The target was an MmcQ/YjbR family DNA-binding protein from Alphaproteobacteria.

Target sequence (residues cited without a prefix): MAVEIARVKALIATLPAVSSAPHFHRTAYRTPRKTFATLDEAGNDLNLMFDPDHRDFFCAQVPDAFSPVPGGWGRMGATRCDLAVVDEATLLSALTAAHRLAAPRTRRGPDRRA

Starting antibody Fv (heavy chain H: and light chain L:, each numbered sequentially): VH: QVQLQQPGTDLVKPGASVKLSCKASGYFDDEAFVHWVKQRPGQGLEWIGNINPLSGFVNQNEKFKNKATLTVDKSSSTAYMHLSSLTSEDSAVYYCAIVELYGQYWGQGTTLTVSS VL: DIVMTQSQKFMSTSVGDRVSVTCKASQNVLNLLAWYQQKPGQSPKALIYSASRRYSGVPDRFTGSGSGTDFTLTISDVQSEDLTEYFCEQHYSSPNTFGGGTKLEIK

Co-folded model of the target and the binder:
């Protein structure tokens, strides 16, 4: 099931403290700390700035939709999402994870709940 | 830590259908997928597919497209696999598993016997 | 479909030994490979993800290595409970596929 570009933007709008800027033919979406996603509207894909663990998880669960970005970015965890294939709930989970990973450094992640 | 409950055995006649259940002990994580795996006696494991338990979206092995239908009931935290037009080739142990970012939790399996 | 080959169906070893189980993919699967243990009458237990990462609770004696097409699960200081069956699984390309299994037996 595909996710349209307008729906991708709507999902990103639900995330706190997001700004956007052009980046070549893509739109970069940022937290105050760093970019967490880039969108290629013409190519119908989204790059997510994951760590290697999240890259591997999404690529394993939905291999038709997620693949490592080629090269050094991919080795660090950057992951391409094919918007023609992914479902909206999975995409929101992926966006939320990337946004969380890019959040300002005062976060208390899973360790705080222990 | 999620625990999965599957019925231990099911005996059915050829040509019938069966709906196998996989009940989770807690809520589904938003980064979790439910997988189904077939194992025939003395043989390896065969992946049937997975399902996103929050959306119901299915990624399925094409081999099982006309055999297995995966669904989920979010209110009861239960995943289901419907097997149709049963033959002796469908006699197997069927496992469900929840795969999360840092964990995998397997049910004990349902032994399905298709007997004429 | 990507074929996962475990060329040794049976391997003999002794408690305290070091043993390596191999798995070969018919094409590049990057590091998207898992290892499972299965004892008779039980469900599989996931040991390794991403080729080399242990799941929580898996003893340090289990080590995964390799990438691309050639993968190895090494068990150092084999224990009696390790004398059972091991499967690899790729999840790089749909459908996920498993190796045929390798049973470790007492020598």
């Amino acid at each position: 099931m595909a996710v349209e570009i307008a729906r991708v933007k709507a999902l990103i709008a639900t995330l706190p403290a997001v700004s956007s800027a052009p980046h070549f033919h893509r739109t970069a979406y940022r937290t105050p700390r760093k970019t967490f996603a880039t969108l290629d509207e013409a190519g119908n894909d989204l790059n997510l700035m994951f760590d290697p663990d999240h890259r591997d998880f999404f690529c394993a669960q939905v291999p038709d939709a997620f693949s490592p970005v080629p090269g050094g970015w991919g080795r660090m965890g950057a992951t391409r999402c094919d918007l023609a294939v992914v479902d909206e709930a999975t995409l929101l989970s992926a966006l939320t994870a990337a946004h969380r990973l890019a959040a300002p450094r005062t976060r208390r992640g899973p360790d705080r709940r222990a | 830590q999620v625990q999965l409950q599957q019925p231990g055995t099911d005996l059915v006649k050829p040509g019938a259908s069966v709906k196998l259940s996989c009940k989770a002990s807690g809520y589904f994580d938003d980064e979790a997928f439910v997988h189904w795996v077939k194992q025939r006696p003395g043989q390896g494991l065969e992946w049937i597919g997975n399902i996103n338990p929050l959306s119901g979206f299915v990624n399925q092995n094409e081999k099982f497209k006309n055999k297995a239908t995966l669904t989920v009931d979010k209110s009861s935290s239960t995943a289901y696999m419907h097997l149709s037009s049963l033959t002796s080739e469908d006699s197997a142990v069927y496992y469900c598993a929840i795969v999360e970012l840092y964990g995998q939790y397997w049910g004990q399996g349902t032994t399905l016997t298709v007997s004429s | 479909d990507i074929v996962m080959t475990q060329s040794q169906k049976f391997m003999s070893t002794s408690v305290g030994d070091r043993v390596s189980v191999t798995c070969k993919a018919s094409q590049n699967v990057l590091n998207l490979l898992a290892w499972y243990q299965q004892k008779p009458g039980q469900s599989p237990k996931a040991l390794i993800y991403s080729a080399s990462r242990r799941y929580s609770g898996v003893p340090d004696r289990f080590t995964g290595s390799g990438s691309g097409t050639d993968f190895t699960l090494t068990i150092s200081d084999v224990q009696s409970e390790d004398l059972t069956e091991y499967f690899c699984e790729q999840h790089y390309s749909s459908p996920n596929t498993f190796g045929g299994g390798t049973k470790l037996e007492i020598k």

All structures and all changes in binding described here came from computation, and none from measurement.

The first mutant, H:Asn52Gly + H:Ser55Asn + H:Asn59Phe, was a far poorer predicted binder than the starting design, which served as the template. All three positions lay in CDR-H2. In the template, H:Asn52 formed a hydrogen bond with Thr90 in a target helix, H:Ser55 formed one with Asp87 in a nearby loop, and H:Asn59 only grazed Gln61 and Val62. The mutant could not be placed reliably on the target, so its contacts were unknown. Glycine has no side chain to replace the bond to Thr90, and the other two mutations added bulk, but the loss could not be assigned to any one of them.

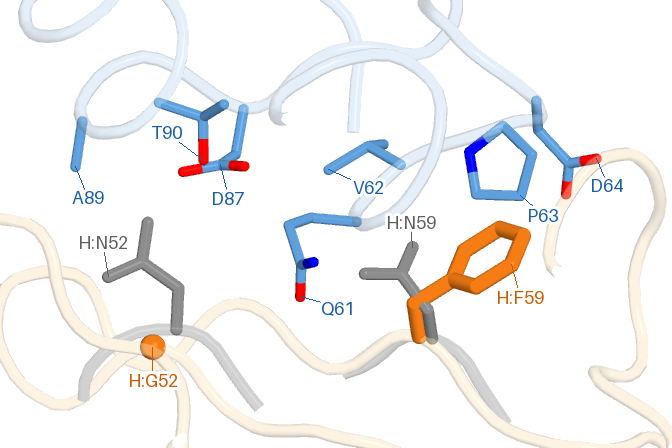
H:Asn59Phe and H:Asn52Gly laid onto the template's pose near Gln61, Val62, Asp87 and Thr90, with old side chains in gray, new ones in orange and target residues in blue. Here and below, any dashes link polar atoms that lie close in one sampled model; the text counts only contacts that most of the models share.

With H:Phe57Trp, predicted affinity fell sharply. This CDR-H2 phenylalanine had rested against Met1 and Asp87, both in loop regions of the target. Tryptophan preserved the aromatic character, yet the model found no dependable binding mode for it. The larger double ring may have been harder to accommodate there, although no contacts were available to test that idea.

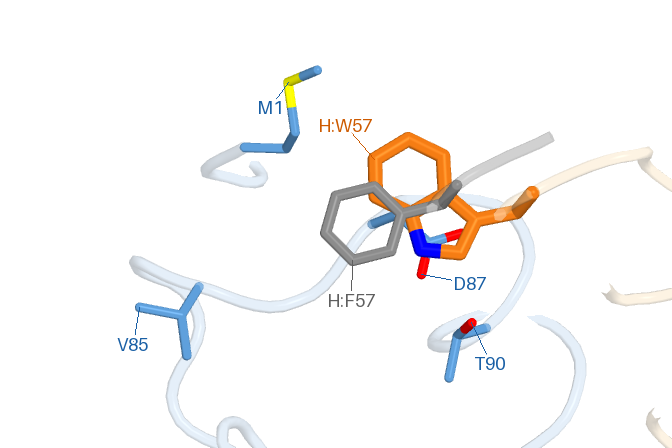
H:Phe57Trp with target residues Met1, Val85, Asp87 and Thr90.

The mutation L:His91Phe, in CDR-L3, made predicted binding weaker. Both the histidine and the phenylalanine lay against Ala60, in the target helix that runs from Asp53 to Gln61, and the mutant even gained packing between L:Ser50 and Asp56. The contacts therefore did not explain the decline. A slightly larger rigid ring may have been an awkward match for this spot.

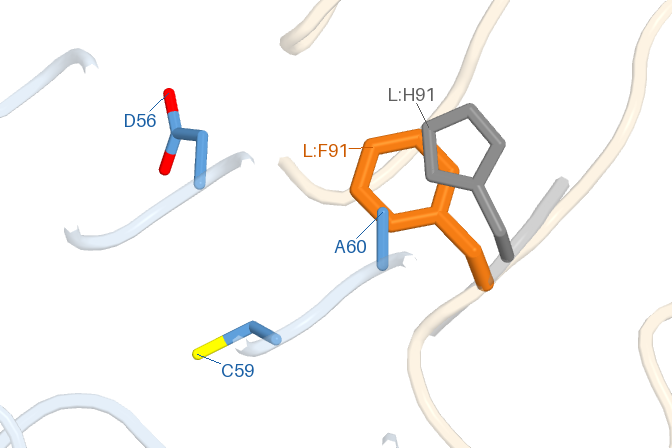
L:His91Phe with target residues Asp56, Cys59 and Ala60.

H:Phe33Ile caused the modelled interface to deteriorate severely. From CDR-H1, the original ring had nestled against the target's Phe57, Gln61 and Val62, where that same helix gives way to a loop. With isoleucine, the position of the antibody became uncertain. Isoleucine is hydrophobic too, but it is shorter and branches near the backbone, so it probably could not reproduce the fit of a flat ring across this patch.

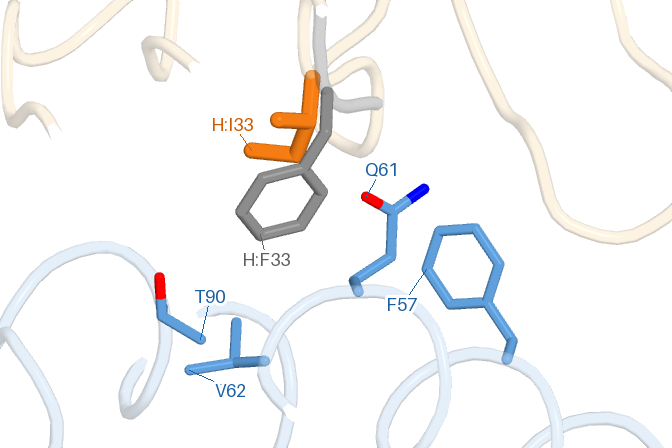
H:Phe33Ile with target residues Phe57, Gln61, Val62 and Thr90.

The H:Tyr102Val mutant was predicted to bind much more weakly. The CDR-H3 tyrosine had engaged Asp53 through both a hydrogen bond and packing, and without it no trustworthy complex emerged. A tyrosine can lay its ring along an aspartate and also offer a hydroxyl to the carboxylate. Valine has neither the reach nor the polar group, which plausibly accounted for the loss.

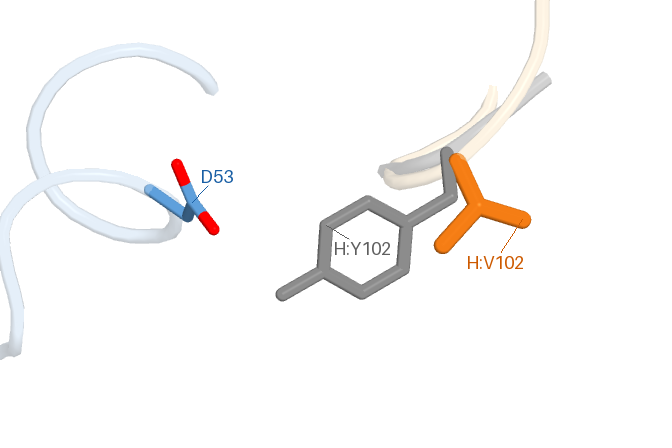
H:Tyr102Val with target residue Asp53.

For H:Asp30Lys + H:Asn52Tyr + L:Ser94Leu, predicted affinity dropped steeply. In the template, H:Asp30 of CDR-H1 made a backbone hydrogen bond with Ser93, H:Asn52 bonded to Thr90 in the same target helix, and L:Ser94 of CDR-L3 lightly brushed Pro63 and Asp64. The model could not settle on an arrangement for the mutant. A charge reversal and two increases in size had arrived together, and their effects could not be separated.

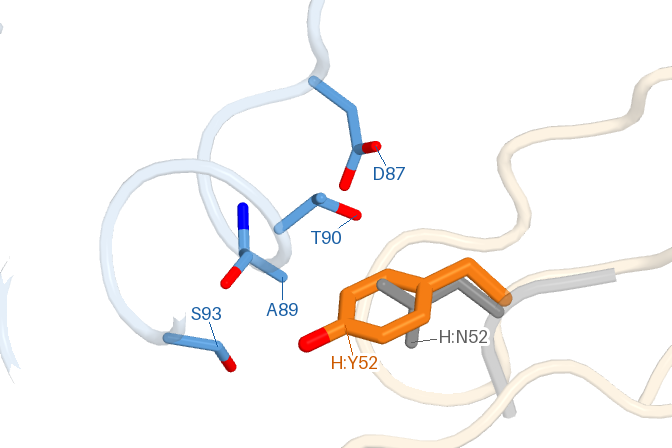
H:Asn52Tyr laid onto the template's pose, with target residues Asp87, Ala89, Thr90 and Ser93.

H:Glu100Met gave a better predicted binder and became the new template. Before and after the mutation, this CDR-H3 residue made only glancing contact with the target's Phe57, so no new interaction explained the gain. One possibility was that a neutral, flexible side chain sat more comfortably than a carboxylate beside an aromatic residue, on a helix that already carried the acidic Asp53 and Asp56.

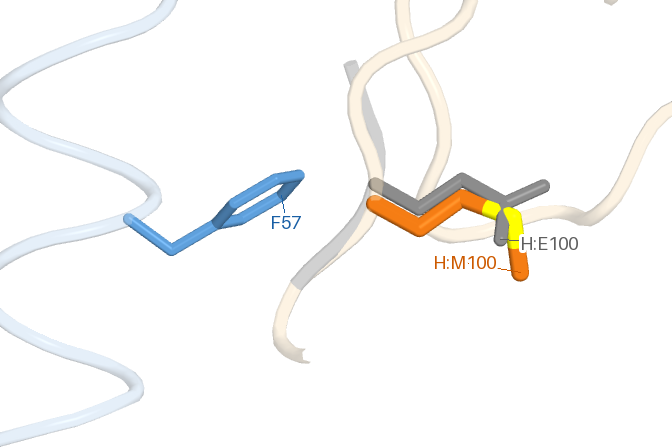
H:Glu100Met with the target's Phe57.

Predicted binding became weaker when L:Asn96Thr was added to this template. Neither asparagine nor threonine at this CDR-L3 position kept a persistent contact with the target, leaving the result without a direct explanation. Any effect was presumably indirect, perhaps through the shape of the loop or its fit against the heavy chain.

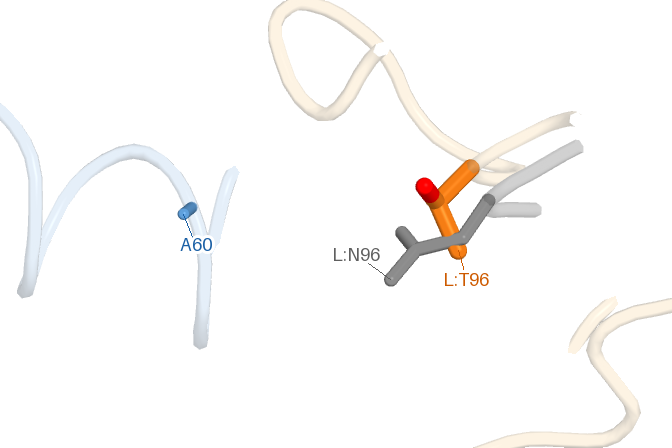
L:Asn96Thr with target residue Ala60.

L:Leu32Asp lowered predicted affinity by a wide margin. The CDR-L1 leucine had lain against Asp56, and its replacement put one negative charge close to another. The packing of H:Tyr102 against Asp53 was lost as well. Repulsion between the carboxylates was the likely cause, and it appeared to unsettle the heavy chain's hold on the same acidic helix.

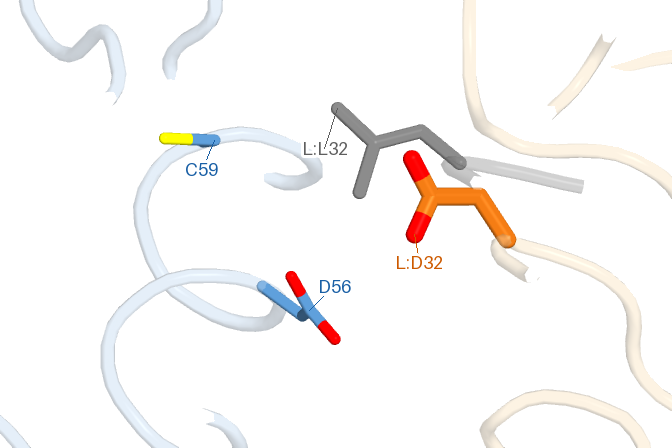
L:Leu32Asp with target residues Asp56 and Cys59.

H:Phe57Trp, now made on the template containing H:Met100, again yielded a poorer predicted binder, though the loss was less severe. This time the complex could be modelled, and the tryptophan lay against Met1 and Asp87 just as the phenylalanine had. The extra ring surface found no new partner. The contacts did not reveal the source of the penalty, but phenylalanine was preferred in both backgrounds.

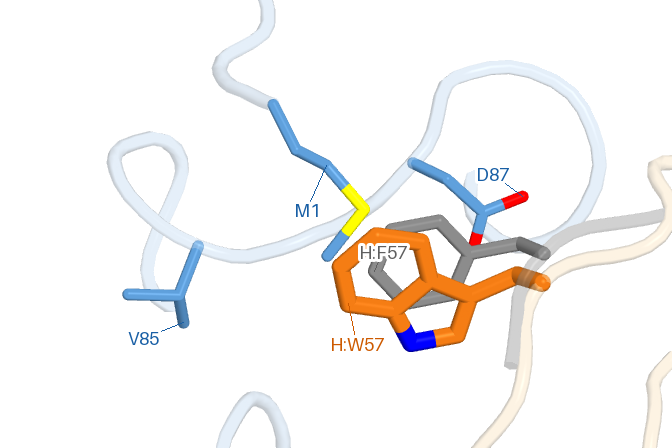
H:Phe57Trp with target residues Met1, Val85 and Asp87.

With H:Phe33Tyr, predicted binding was far weaker. The only addition was a hydroxyl at the tip of the ring that had fitted against the target's Phe57, Gln61 and Val62, yet the antibody no longer adopted a well-defined position. The site may have lacked either room for that oxygen or a hydrogen-bond partner to make up for the water it would shed. Being aromatic was evidently not enough.

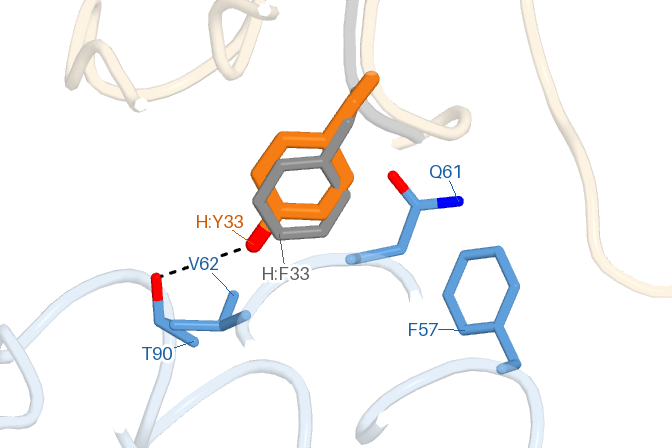
H:Phe33Tyr with target residues Phe57, Gln61, Val62 and Thr90.

The modelled interface deteriorated markedly with H:Asn52Ser. Where asparagine had bonded to Thr90, serine made no lasting contact with the target. The backbone hydrogen bond from H:Asp30 to Ser93 also disappeared, as did the bond from H:Tyr102 to Asp53. Serine can form hydrogen bonds but was probably too short to span this gap. The losses in other loops suggested that the asparagine helped to seat the heavy chain as a whole.

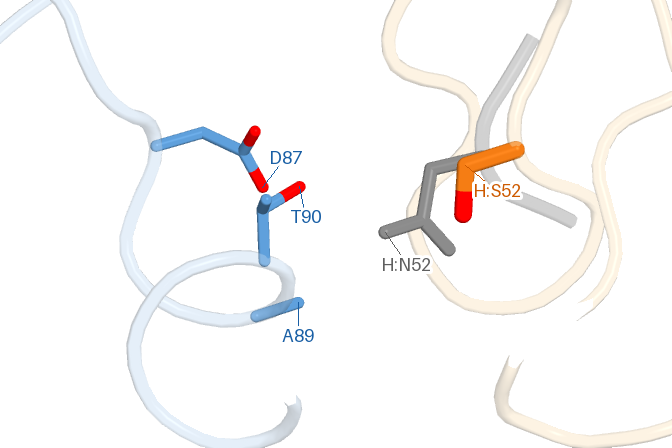
H:Asn52Ser with target residues Asp87, Ala89 and Thr90.

On introducing L:His91Leu, predicted affinity rose, and the mutation was carried forward alongside H:Glu100Met. Leucine lay against Ala60, as histidine had, so the partner was unchanged. An alanine methyl group offers nothing to the polar nitrogens of an imidazole, which may have favored a hydrocarbon side chain. Since phenylalanine had fared worse than histidine, hydrophobicity alone could not be the reason. The smaller, more adaptable aliphatic shape of leucine probably mattered too.

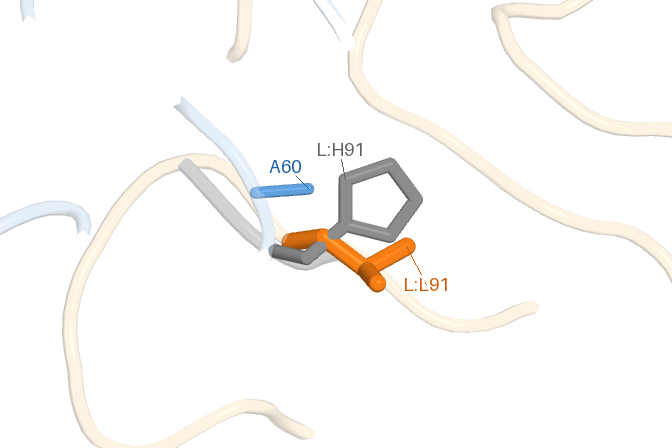
L:His91Leu with target residue Ala60.

The H:Asn52Phe mutant was predicted to bind more weakly than the updated template. It exchanged the hydrogen bond to Thr90 for packing against Ala89 and Thr90. The ring thus reached the helix, as serine had not, but nonpolar contact apparently did not repay the loss of the bond. Taken together, the two single mutants suggested that this position needed both the length and the polar amide of asparagine.

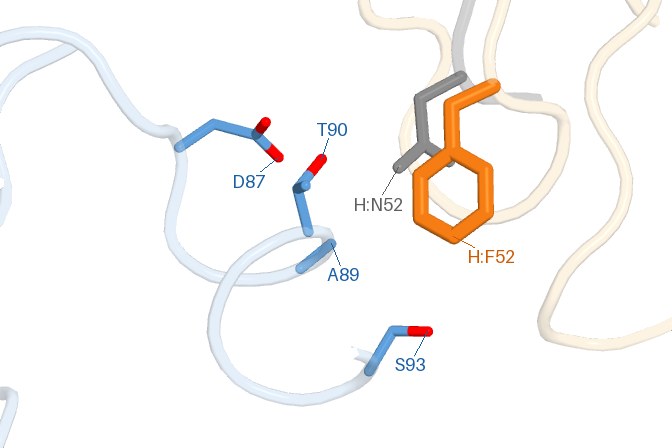
H:Asn52Phe with target residues Asp87, Ala89, Thr90 and Ser93.

A large fall in predicted affinity followed H:Phe33Trp. The indole still lay against the target's Phe57, Gln61 and Val62, and H:Asn59 gained a hydrogen bond to the backbone of Gln61. However, the bonds from H:Asn52 to Thr90 and from H:Ser55 to Asp87 were both lost. The bulkier ring seemed to have shifted CDR-H2 relative to the target, keeping its own contacts at the expense of its neighbors'.

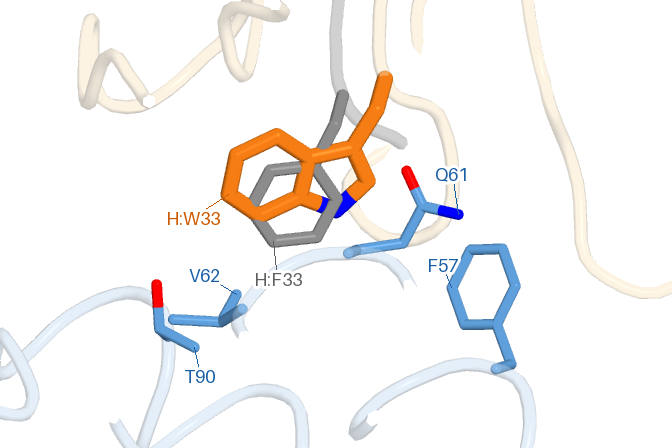
H:Phe33Trp with target residues Phe57, Gln61, Val62 and Thr90.

The combination H:Asp30Ser + L:Leu30Arg + L:Ser94Leu improved the modelled interface and was adopted as the template. H:Ser30 kept the hydrogen bond to Ser93, as was reasonable for a bond made through the backbone. In CDR-L1, L:Leu30 had been only skimming Pro68 on a target strand, whereas the longer arginine lay against it. L:Leu94 likewise turned a marginal contact with Pro63 into packing, and L:Leu32 gained contact with Cys59.

Proline rings offer nonpolar surface that suits leucine or the methylene stretch of arginine, so broader light-chain packing was a plausible source of the gain. No single mutation could be credited, however. L:Ser94Leu had also been part of a much poorer triple mutant, which showed how little a combined result says about one member.

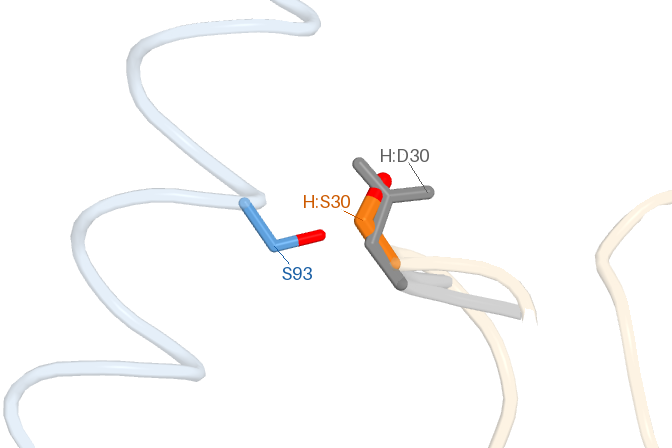
H:Asp30Ser with target residue Ser93.

H:Ser30Asp + H:Met100Glu + L:Leu91His, which restored three starting residues, made predicted binding weaker. The backbone bond to Ser93, the slight contact with the target's Phe57 and the packing against Ala60 all persisted, so the contacts gave no account of the difference. The decline agreed with the earlier individual gains from H:Met100 and L:Leu91, but it left open whether H:Ser30 contributed. The template kept all three residues.

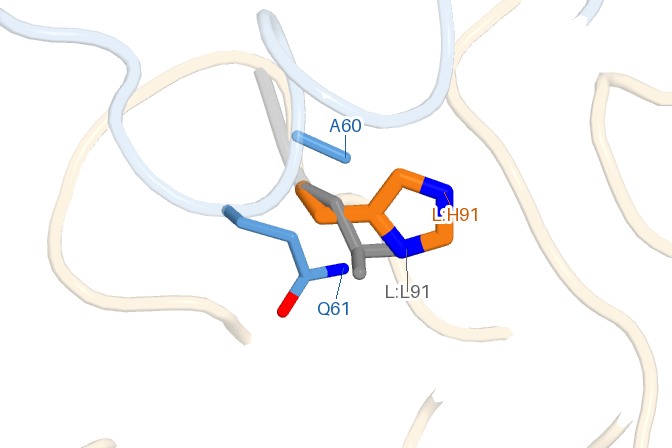
L:Leu91His with target residues Ala60 and Gln61.

H:Phe33Val produced a far poorer predicted binder. In place of the ring's fit against the target's Phe57, Gln61 and Val62, there was no complex that could be modelled with assurance. Valine, smaller still than isoleucine, probably left the patch underfilled. With both smaller and larger replacements faring badly, the site appeared to select closely for the size and shape of phenylalanine.

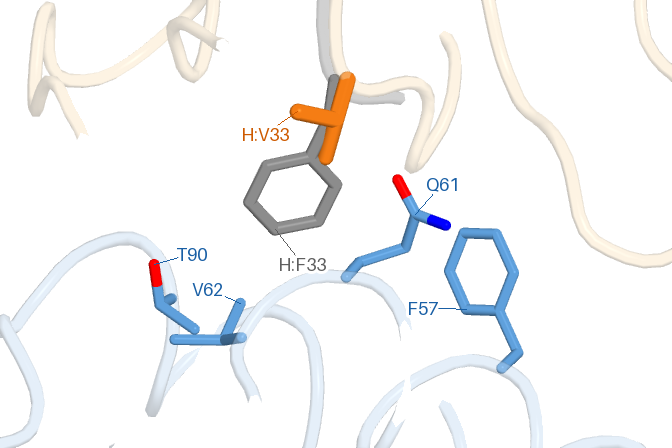
H:Phe33Val with target residues Phe57, Gln61, Val62 and Thr90.

The best design overall carried H:Asp30Ser + H:Glu100Met + L:Leu30Arg + L:His91Leu + L:Ser94Leu. It was predicted to bind far more tightly than the starting antibody, and its interface was modelled with confidence.

Final sequence: VH: QVQLQQPGTDLVKPGASVKLSCKASGYFDSEAFVHWVKQRPGQGLEWIGNINPLSGFVNQNEKFKNKATLTVDKSSSTAYMHLSSLTSEDSAVYYCAIVMLYGQYWGQGTTLTVSS VL: DIVMTQSQKFMSTSVGDRVSVTCKASQNVRNLLAWYQQKPGQSPKALIYSASRRYSGVPDRFTGSGSGTDFTLTISDVQSEDLTEYFCEQLYSLPNTFGGGTKLEIK

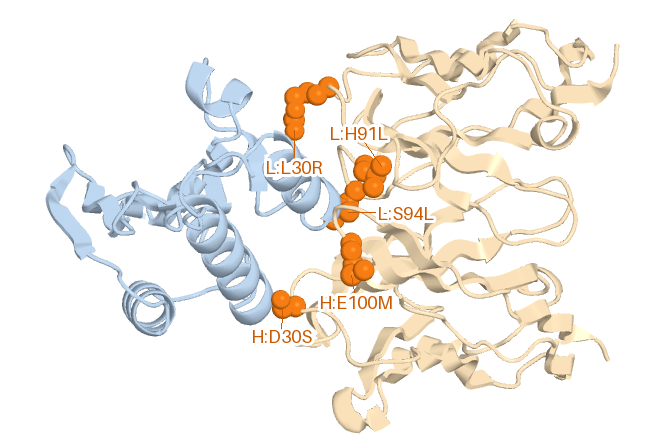
The whole final complex, with the target in pale blue, the antibody in pale orange and the side chains that differ from the start as orange spheres.

For this target, the predictions favored a binder that gripped the helix from Asp53 to Gln61 and held the region from Asp87 to Arg100 with polar contacts. The most demanding positions were H:Phe33, a plain phenyl ring against the target's Phe57, Gln61 and Val62, and H:Asn52, an amide able to reach Thr90. Tyrosine was strongly preferred to valine at H:102, beside Asp53, and leucine to aspartate at L:32, beside Asp56.

Other contacts were retained without being tested individually. These included salt bridges from H:Glu31 to Arg100 and from L:Arg53 to Asp53, and the packing of H:Leu101 along the acidic helix. Hydrogen bonds also linked H:His35 and H:Asn50 to Gln61, H:Ser55 to Asp87, and L:Asn31 and L:Ser50 to Asp56.

Around this core, the predictions favored methionine over glutamate at H:100 and an aliphatic leucine at L:91 against Ala60. Side chains long enough to reach Pro63 and Pro68, from L:94 and L:30, were favored only as part of a combination that included H:Ser30. The changes to avoid were a negative charge next to Asp56, any tested replacement of H:Phe33 or H:Asn52, larger rings at H:57 or L:91, and threonine in place of L:Asn96.